The chemical problem at this site is one of mixed character. A short helical stretch near the start of the target presents greasy side chains interleaved with acidic ones, while a neighboring strand and loop offer lysines and exposed backbone. A binder must therefore bury hydrophobic surface without leaving charges unanswered.

The target was an ASCH domain-containing protein from Chlorobiaceae, and the binder was an antibody Fv with a heavy chain (HC) and a light chain (LC). All structures and binding outcomes described here were calculated by models; none was measured. Numbering runs sequentially along each chain as shown.

Target sequence: MDFSEFVLAFHEQIKVGSIFRNPKKGDSTVMSVKNGKVRYKREESNFYISIEVLYQAYSTFIGRKMSTKDLKAYKPEIFDQNGTPPGHGCNTTFLLCVLVEMNLARSIEGKGVSGDPFFVIIDSY

Starting design: VH: EVKLQESGPGLVAPSQSLSITCTVSGFSLTSYIVNWVRQPPGKGLEWLGMITALGTTSYNSALKSRLSISKDNSKSQVFLKMNSLQTDDTARYYCARDNLGGYQQGMDYWGQGTSVTVSS VL: DIELTQSPASLAVSLGQRATISCRASKSLGPYRSKLVFWYQQKPGQPPKLLIYLLKNRHSGVPDRFWGSGSGTDFTLNIHPVEEEDAATYYCQHLYNDIYTFGAGTKLEIK

Co-folded model of the target and the binder:
Amino acid sequence: MDFSEFVLAFHEQIKVGSIFRNPKKGDSTVMSVKNGKVRYKREESNFYISIEVLYQAYSTFIGRKMSTKDLKAYKPEIFDQNGTPPGHGCNTTFLLCVLVEMNLARSIEGKGVSGDPFFVIIDSY
Amino acid sequence: EVKLQESGPGLVAPSQSLSITCTVSGFSLTSYIVNWVRQPPGKGLEWLGMITALGTTSYNSALKSRLSISKDNSKSQVFLKMNSLQTDDTARYYCARDNLGGYQQGMDYWGQGTSVTVSS
Amino acid sequence: DIELTQSPASLAVSLGQRATISCRASKSLGPYRSKLVFWYQQKPGQPPKLLIYLLKNRHSGVPDRFWGSGSGTDFTLNIHPVEEEDAATYYCQHLYNDIYTFGAGTKLEIK
Repeated sequence: MDFSEFVLAFHEQIKVGSIFRNPKKGDSTVMSVKNGKVRYKREESNFYISIEVLYQAYSTFIGRKMSTKDLKAYKPEIFDQNGTPPGHGCNTTFLLCVLVEMNLARSIEGKGVSGDPFFVIIDSY
Repeated sequence: EVKLQESGPGLVAPSQSLSITCTVSGFSLTSYIVNWVRQPPGKGLEWLGMITALGTTSYNSALKSRLSISKDNSKSQVFLKMNSLQTDDTARYYCARDNLGGYQQGMDYWGQGTSVTVSS
Repeated sequence: DIELTQSPASLAVSLGQRATISCRASKSLGPYRSKLVFWYQQKPGQPPKLLIYLLKNRHSGVPDRFWGSGSGTDFTLNIHPVEEEDAATYYCQHLYNDIYTFGAGTKLEIK
């Protein structure tokens, strides 16, 4: 789907108060969506990511495997806590959950360990 | 208060380039899309292109080879450049805010526009 | 790309009556793209004003006598009852593959 379709689908399927079970443990809760930016809470911390960034990752990896490791390499300033400037690793699993919720991927796979990171296969339909 | 203001050259000779600056206030260019739209005298609206919050551009397919849109987020400025002007490029040029990434989409705030005449 | 055919080109309506302006897309649209329809009002010497976004949602401050409807490729703007300040040109707009397209416009006159 293109960006305008993705944005409309996002707003229809992801709501303030949506709770995502993170693949290893804990929950992420959508706290607000304002001006195309999502604030979500994980444990006691707030994190921010734009819908456009979510779309750019989706578009880049459409029809392919996309792992948390792939995302850290793709945009470390968003997804990698060791980036320059540093991003947030929580954004990786949040994106995976969003794509599953939007039915753009079937499930989160992988064991979340070195050599077998969490991933999705993004549908190309 | 959301405000957009266009600033351009007024008169341009044929075959020359047009540069227009849109200065915005009351919102951040990191949160909104800015569109460029023109209107020839007595005629309808023609979309030229847009630049997203992240800086991705999209252009009118018929004009794409002549257009370039860029921005400076820190100066709250968006720039339109159009090459190889002809007399039928005479129009009022607008910039408009767009919340394509949000719930409310569409061009909700417009500048007053700047008149550009292409004449020898 | 999408072409939009807007009709009629001009329309004269008595005060208190209904005005209906049509907009047709040149391609069949999916369930999301059929909602990416916008309507603008423009009075002489002024920039356009957003009236309707996403097919049928009124922009802030737009009276409820304006409403949008439609499905598939056929979209309408309705004004009822028509008031004197509604004399303007109206444009439909669609967003397809991140390219905006405007209709040619409909001039509404009050007779």

In the starting model, the light chain covered the target's first helix. LC Arg33 formed salt bridges with target Asp2 and Glu5, LC Lys35 did so with target Glu12, and LC Leu36 lay against target Ser4. The heavy chain reached target Glu52 through HC Thr52 and HC Leu54, and target Phe3 through HC Leu100. This was the first working design.

### HC Y103S + LC L36K

HC Tyr103, in CDR-H3, packed against target His11, and LC Leu36, in CDR-L1, packed against target Ser4. The variant was predicted to be a looser binder than the working design, which was retained. Ser103 still touched His11, and Lys36 gained a salt bridge with target Asp2 and a hydrogen bond to Ser4. However, LC Arg33 lost its own salt bridge with Asp2, so the new lysine may simply have competed for the same acid.

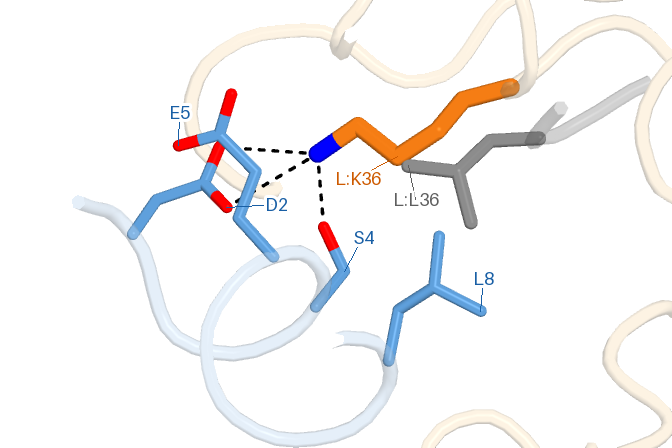
LC L36K beside target Asp2, Ser4, Glu5 and Leu8, with the old side chain in gray, the new one in orange and the target residues in blue. Each close-up shows one of several predicted models, with close polar atoms joined by dashes; only those that persist from model to model count as bonds in the text.

### LC Y32N + LC L36T

LC Tyr32 packed on target Leu8, Ala9 and Glu12 and hydrogen-bonded to Gln13; its CDR-L1 neighbor Leu36 packed on Ser4. With both mutations, the antibody was predicted to bind the target less readily, and the working design stood. Asn32 and Thr36 kept only marginal contact with the helix. Both replacements were smaller and more polar, which probably cost buried surface.

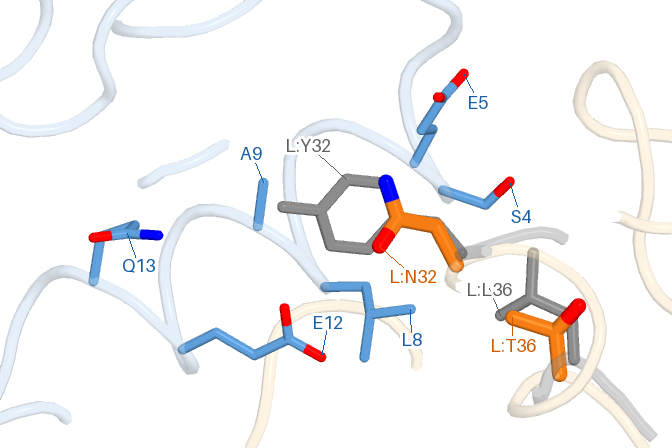
LC Y32N and L36T beside target Ser4, Glu5, Leu8, Ala9, Glu12 and Gln13.

### HC T52D + LC Y96W

HC Thr52, in CDR-H2, hydrogen-bonded to target Glu52 and packed on it. LC Tyr96, in CDR-L3, came only marginally near Asp2. Summed up in a word, the predicted effect was worse, and by a large margin; the working design was kept. The model settled on no reliable placement for the variant, so its contacts cannot be read. Placing an aspartate opposite Glu52 would be expected to cause charge repulsion, although the tryptophan's share is unknown.

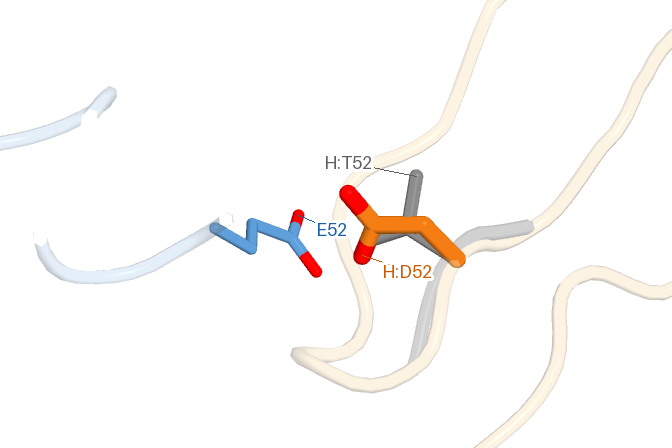
HC T52D near target Glu52, with the variant laid onto the earlier design's pose.

### HC G101L + HC G102D

These adjacent CDR-H3 glycines contributed little side-chain chemistry: Gly101 sat at the edge of target Val7, His11, Gly36 and Ile51, and the backbone of Gly102 hydrogen-bonded to His11. With both mutations included, the antibody was expected to outbind its predecessor, and it became the working design. Leu101 packed on Phe3 and Gly36, and its backbone bonded to His11. The Asp102 side chain hydrogen-bonded to the backbone of Asn35 and Gly36 and packed on Lys34 and Asn35. Some contacts from HC Ser31, Tyr32 and Thr56 disappeared. The likely gain was a greasy and an acidic side chain where there had been none, but the pair was not separated.

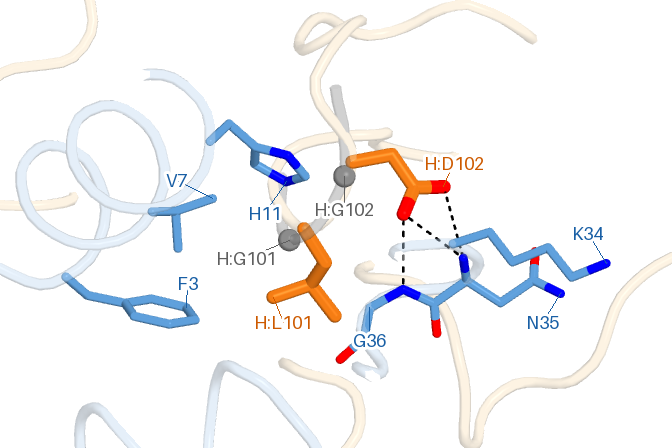
HC G101L and G102D beside target Phe3, Val7, His11, Lys34, Asn35 and Gly36.

### LC R33I + LC L54Q

LC Arg33 held its salt bridges with target Asp2 and Glu5, and LC Leu54, in CDR-L2, packed on Leu8. Together the mutations likely disfavored complex formation, according to the prediction, and were not carried forward. Ile33 still packed on Glu5 but could not pair with either acid, and Gln54 hardly reached Leu8. Loss of positive charge beside two acids is a plausible cause, with the weaker Leu8 contact a possible contributor.

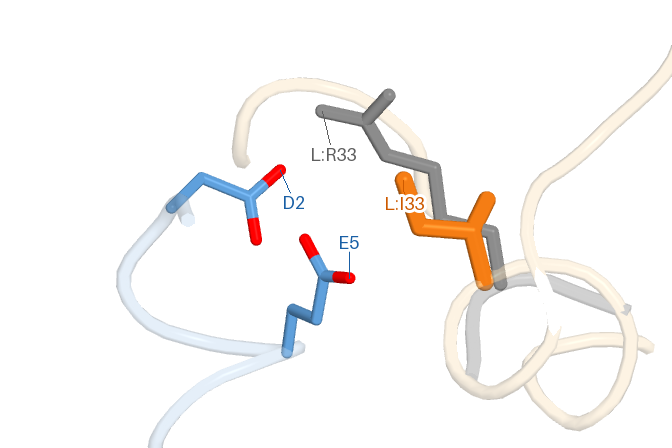
LC R33I beside target Asp2 and Glu5.

### LC L36W

In the working design, LC Leu36 packed on target Ser4 and Leu8. This single mutation appeared, in the model, to impair binding to the target, so leucine stayed. Trp36 kept both contacts and added Glu5, but LC Tyr32 lost its packing on Met1, Leu8 and Ala9. The bulkier ring probably displaced its neighbor, gaining less than it cost.

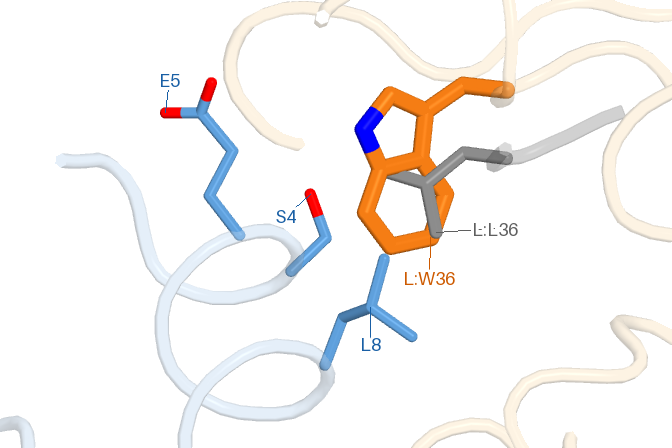
LC L36W beside target Ser4, Glu5 and Leu8.

### HC L100S + HC D102T

HC Leu100 packed on target Phe3 and Ser4, while HC Asp102 bonded to the backbone of Asn35 and Gly36. The variant was predicted to be a much looser binder than the working design, which remained in place. Ser100 made only slight contact with Val7, and Thr102 lost the hydrogen bonds, lingering near His11, Asn35 and Gly36. Both a hydrophobic contact and a charged, bonded one were weakened at once, so the loss cannot be assigned to either.

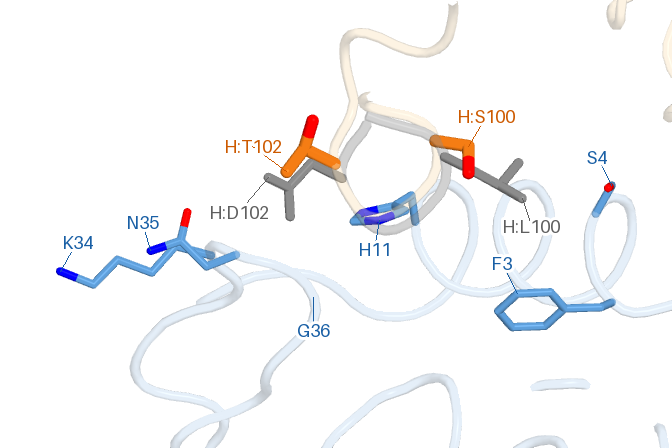
HC L100S and D102T beside target Phe3, Ser4, His11, Lys34, Asn35 and Gly36.

### HC L54Y + HC L101I

HC Leu54, in CDR-H2, packed on target Glu52 and Val53 and made a backbone hydrogen bond to Glu52. HC Leu101 packed on Phe3 and Gly36, with a backbone bond to His11. The model had this variant binding the target far less readily, and both leucines were retained. Yet the listed contacts were all preserved, with Tyr54 adding Gln56 and Ile101 adding Ile51. The contacts therefore do not explain the result.

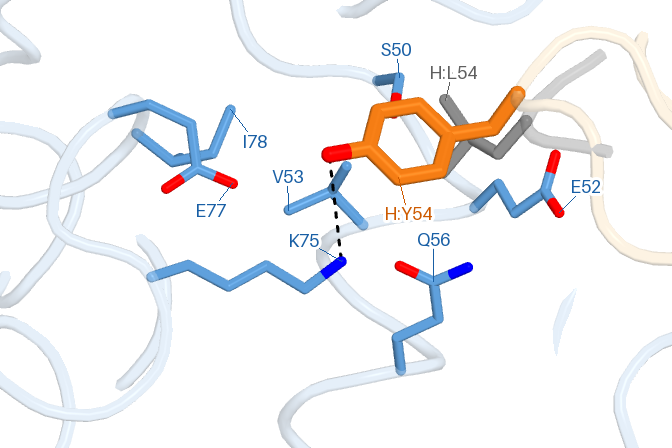
HC L54Y beside target Ser50, Glu52, Val53, Gln56, Lys75, Glu77 and Ile78.

### HC Y103K

By this stage, HC Tyr103 packed on target Leu8, His11 and Glu12. In a word, the predicted effect of replacing it was better, and Lys103 entered the working design. The lysine itself made no steady contact. Around it, HC Leu100 gained Val7, the backbone of Leu101 bonded to the backbone of Gly36, and HC Gln104 hydrogen-bonded to His11, while LC Asp98 lost contacts with Phe3 and Ser4. Relief from a bulky ring may have let the loop resettle, but this is tentative.

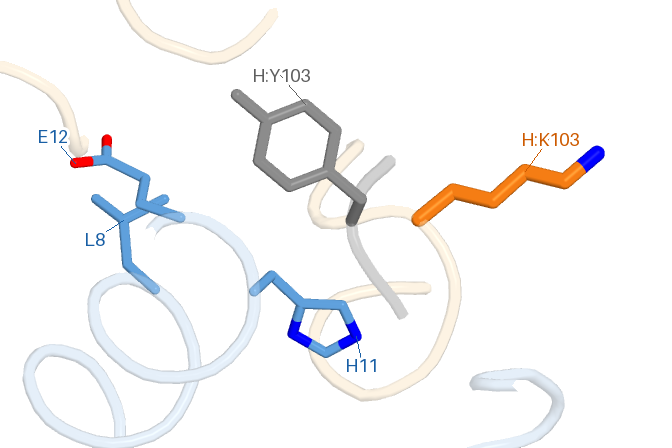
HC Y103K beside target Leu8, His11 and Glu12.

### HC Q105R

HC Gln105, further along CDR-H3, made no steady contact with the target. With arginine there, the antibody was expected to underperform the working design, and glutamine was kept. Arg105 also found no steady partner, and the only notable change was that LC Asp98 regained packing on Phe3. The contacts offer no explanation.

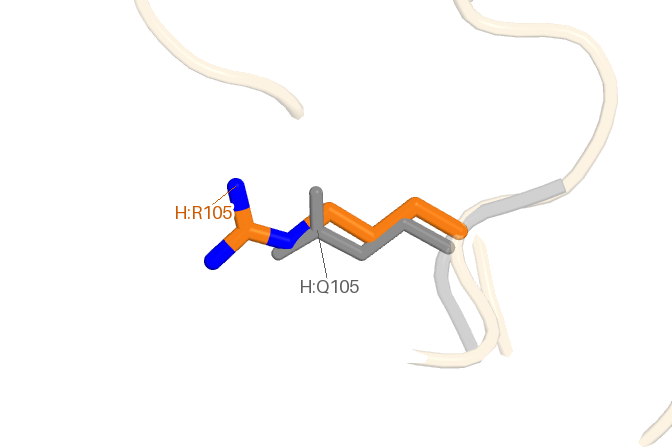
HC Q105R, with no target residue close enough to be drawn.

### HC Q104E + LC R33Y

HC Gln104 hydrogen-bonded to target His11 and packed on it; LC Arg33 still bridged Asp2 and Glu5. The two mutations likely disfavored complex formation strongly, by the model's estimate, and were dropped. Glu104 lost His11 altogether. Tyr33 kept a hydrogen bond to Asp2 and packing on both acids, but no salt bridge. Loss of the arginine's charge is again a reasonable suspect, though the glutamate may share the blame.

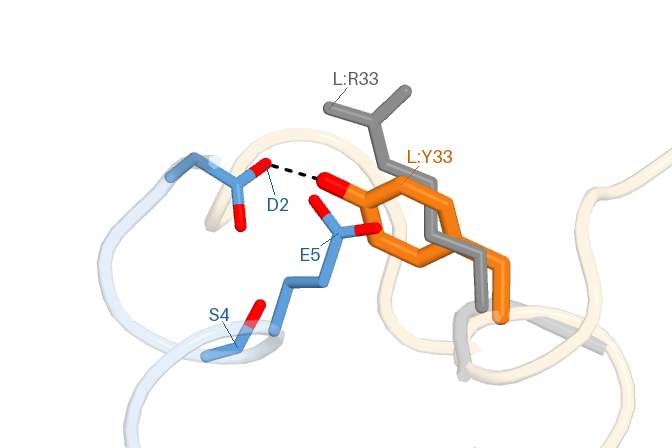
LC R33Y beside target Asp2, Ser4 and Glu5.

### HC L54T

HC Leu54 retained its backbone bond to target Glu52 and its packing on Glu52 and Val53. Threonine appeared to impair binding in the prediction, and the working design was unchanged. Thr54 kept the backbone bond and added hydrogen bonds to Glu52 and Gln56, but no longer packed on Val53. The extra polar contacts apparently did not repay the lost hydrophobic one.

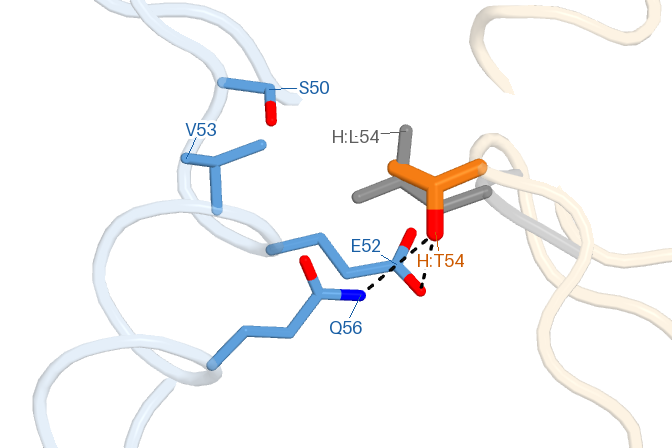
HC L54T beside target Ser50, Glu52, Val53 and Gln56.

### HC D102E + LC N97G

The HC Asp102 side chain bonded to the backbone of target Asn35, and LC Asn97, in CDR-L3, used its own backbone to bond to Asp2. The variant was predicted to be about on par with the working design, which was retained. Glu102 reached the backbone of Asn35 and Gly36 and packed on Lys34, while Gly97 kept its backbone bond and added others to Ser4. Glutamate preserves the acidic group, which may be why little changed, though offsetting effects cannot be excluded.

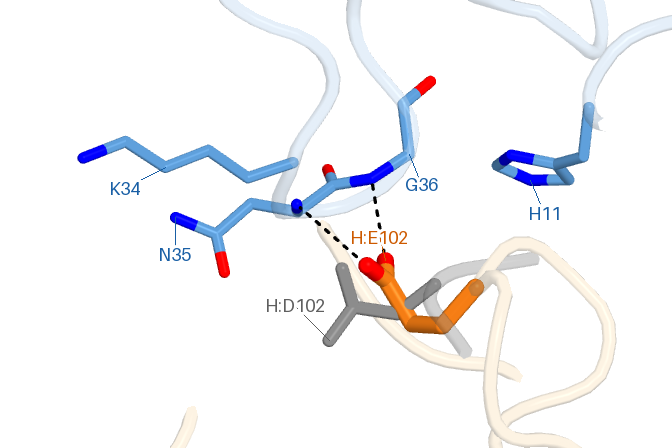
HC D102E beside target His11, Lys34, Asn35 and Gly36.

### LC Y32R + LC V37M

LC Tyr32 packed on target Met1, Glu5, Leu8, Ala9 and Glu12 and hydrogen-bonded to Gln13. LC Val37 made no steady contact. With both mutations, the antibody was predicted to bind the target more readily, and the pair was carried forward. Arg32 packed on Glu5, Leu8 and Ala9 and formed a salt bridge with Glu12; Met37 still touched nothing steadily. A positive charge suits this acidic helix, which makes the arginine the likelier contributor, but methionine was never tested apart.

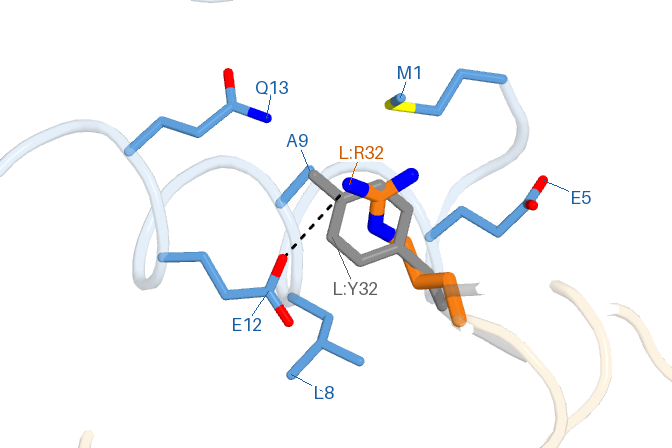
LC Y32R beside target Met1, Glu5, Leu8, Ala9, Glu12 and Gln13.

### HC L100R + LC L36F

HC Leu100 packed on target Phe3 and Val7, and LC Leu36 on Ser4 and Leu8. In a word, the predicted outcome was worse, and both leucines stayed. Arg100 grazed Phe3, Ser4 and Val7 without settling on them, whereas Phe36 kept its contacts and added Glu5. A charged side chain is a poor match for the greasy Phe3 and Val7, which may account for part of the loss.

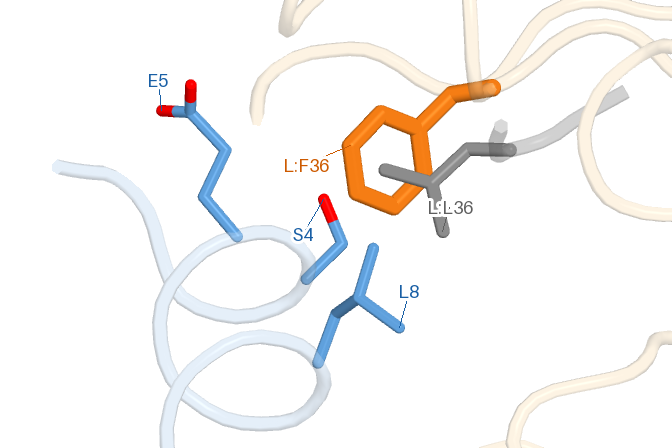
LC L36F beside target Ser4, Glu5 and Leu8.

### HC I33V + HC L54F

HC Ile33, in CDR-H1, packed on target Phe3, and HC Leu54 held Glu52 and Val53 as before. With these mutations included, the antibody was expected to underperform the working design by a wide margin, and neither was kept. Val33, one carbon shorter, lost Phe3. Phe54 packed on Ser50, Glu52 and Val53, but its backbone bond to Glu52 was gone. Either loss could have contributed.

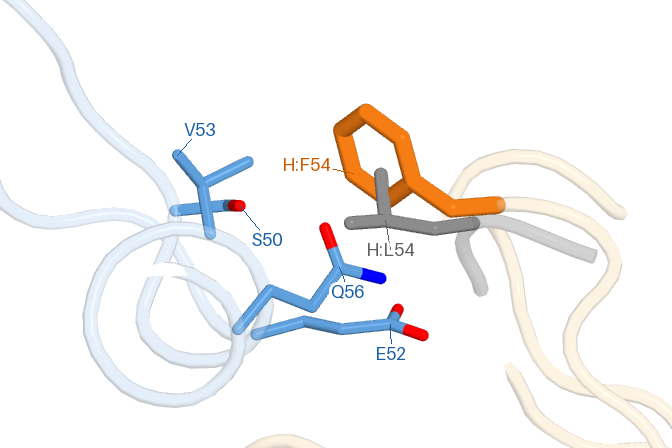
HC L54F beside target Ser50, Glu52, Val53 and Gln56.

### The final design

The best design overall was the working design that carried HC G101L, G102D and Y103K with LC Y32R and V37M. It was predicted to bind far better than the starting design, with a confidently modeled interface.

Final design: VH: EVKLQESGPGLVAPSQSLSITCTVSGFSLTSYIVNWVRQPPGKGLEWLGMITALGTTSYNSALKSRLSISKDNSKSQVFLKMNSLQTDDTARYYCARDNLLDKQQGMDYWGQGTSVTVSS VL: DIELTQSPASLAVSLGQRATISCRASKSLGPRRSKLMFWYQQKPGQPPKLLIYLLKNRHSGVPDRFWGSGSGTDFTLNIHPVEEEDAATYYCQHLYNDIYTFGAGTKLEIK

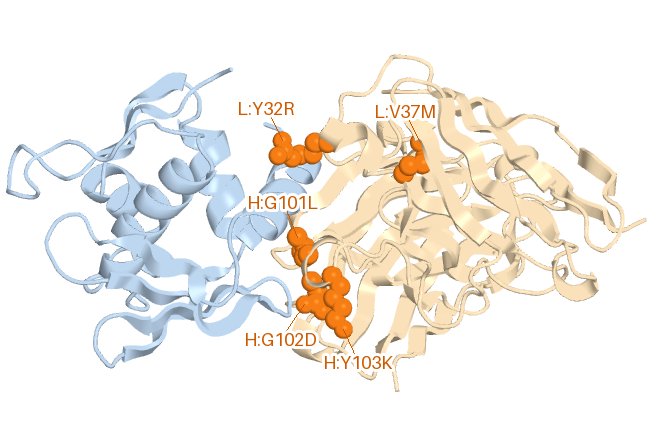
The whole final complex, with the target in pale blue, the binder in pale orange and the side chains that differ from the start as orange spheres.

### What this target wants from a binder

The predictions favor a light chain that meets the acidic helix with positive charge. Arginine at LC 33 pairs with target Asp2 and Glu5, and both variants that removed it fared worse, though each carried a second mutation. Arginine at LC 32 and lysine at LC 35 both reach Glu12. Between them, LC 36 is best left as leucine: tryptophan alone was worse, and lysine, threonine and phenylalanine all appeared in losing pairs.

On the heavy chain, the predictions favor leucine at positions 100 and 101 against target Phe3 and Val7, and an acid at 102 to bond with the backbone around Asn35. Leucine at HC 54 suits Glu52 and Val53; threonine alone was worse, and the aromatic replacements came in pairs that fell far behind. Threonine at HC 52 can hydrogen-bond to Glu52, where an added acid is best avoided. Lysine at HC 103 outperformed tyrosine on its own, and glutamine at HC 105 outperformed arginine, although the contacts explain neither result well.

The broader lesson is that added contacts did not guarantee a better prediction. Matching charge and size to each part of the site was the safer guide.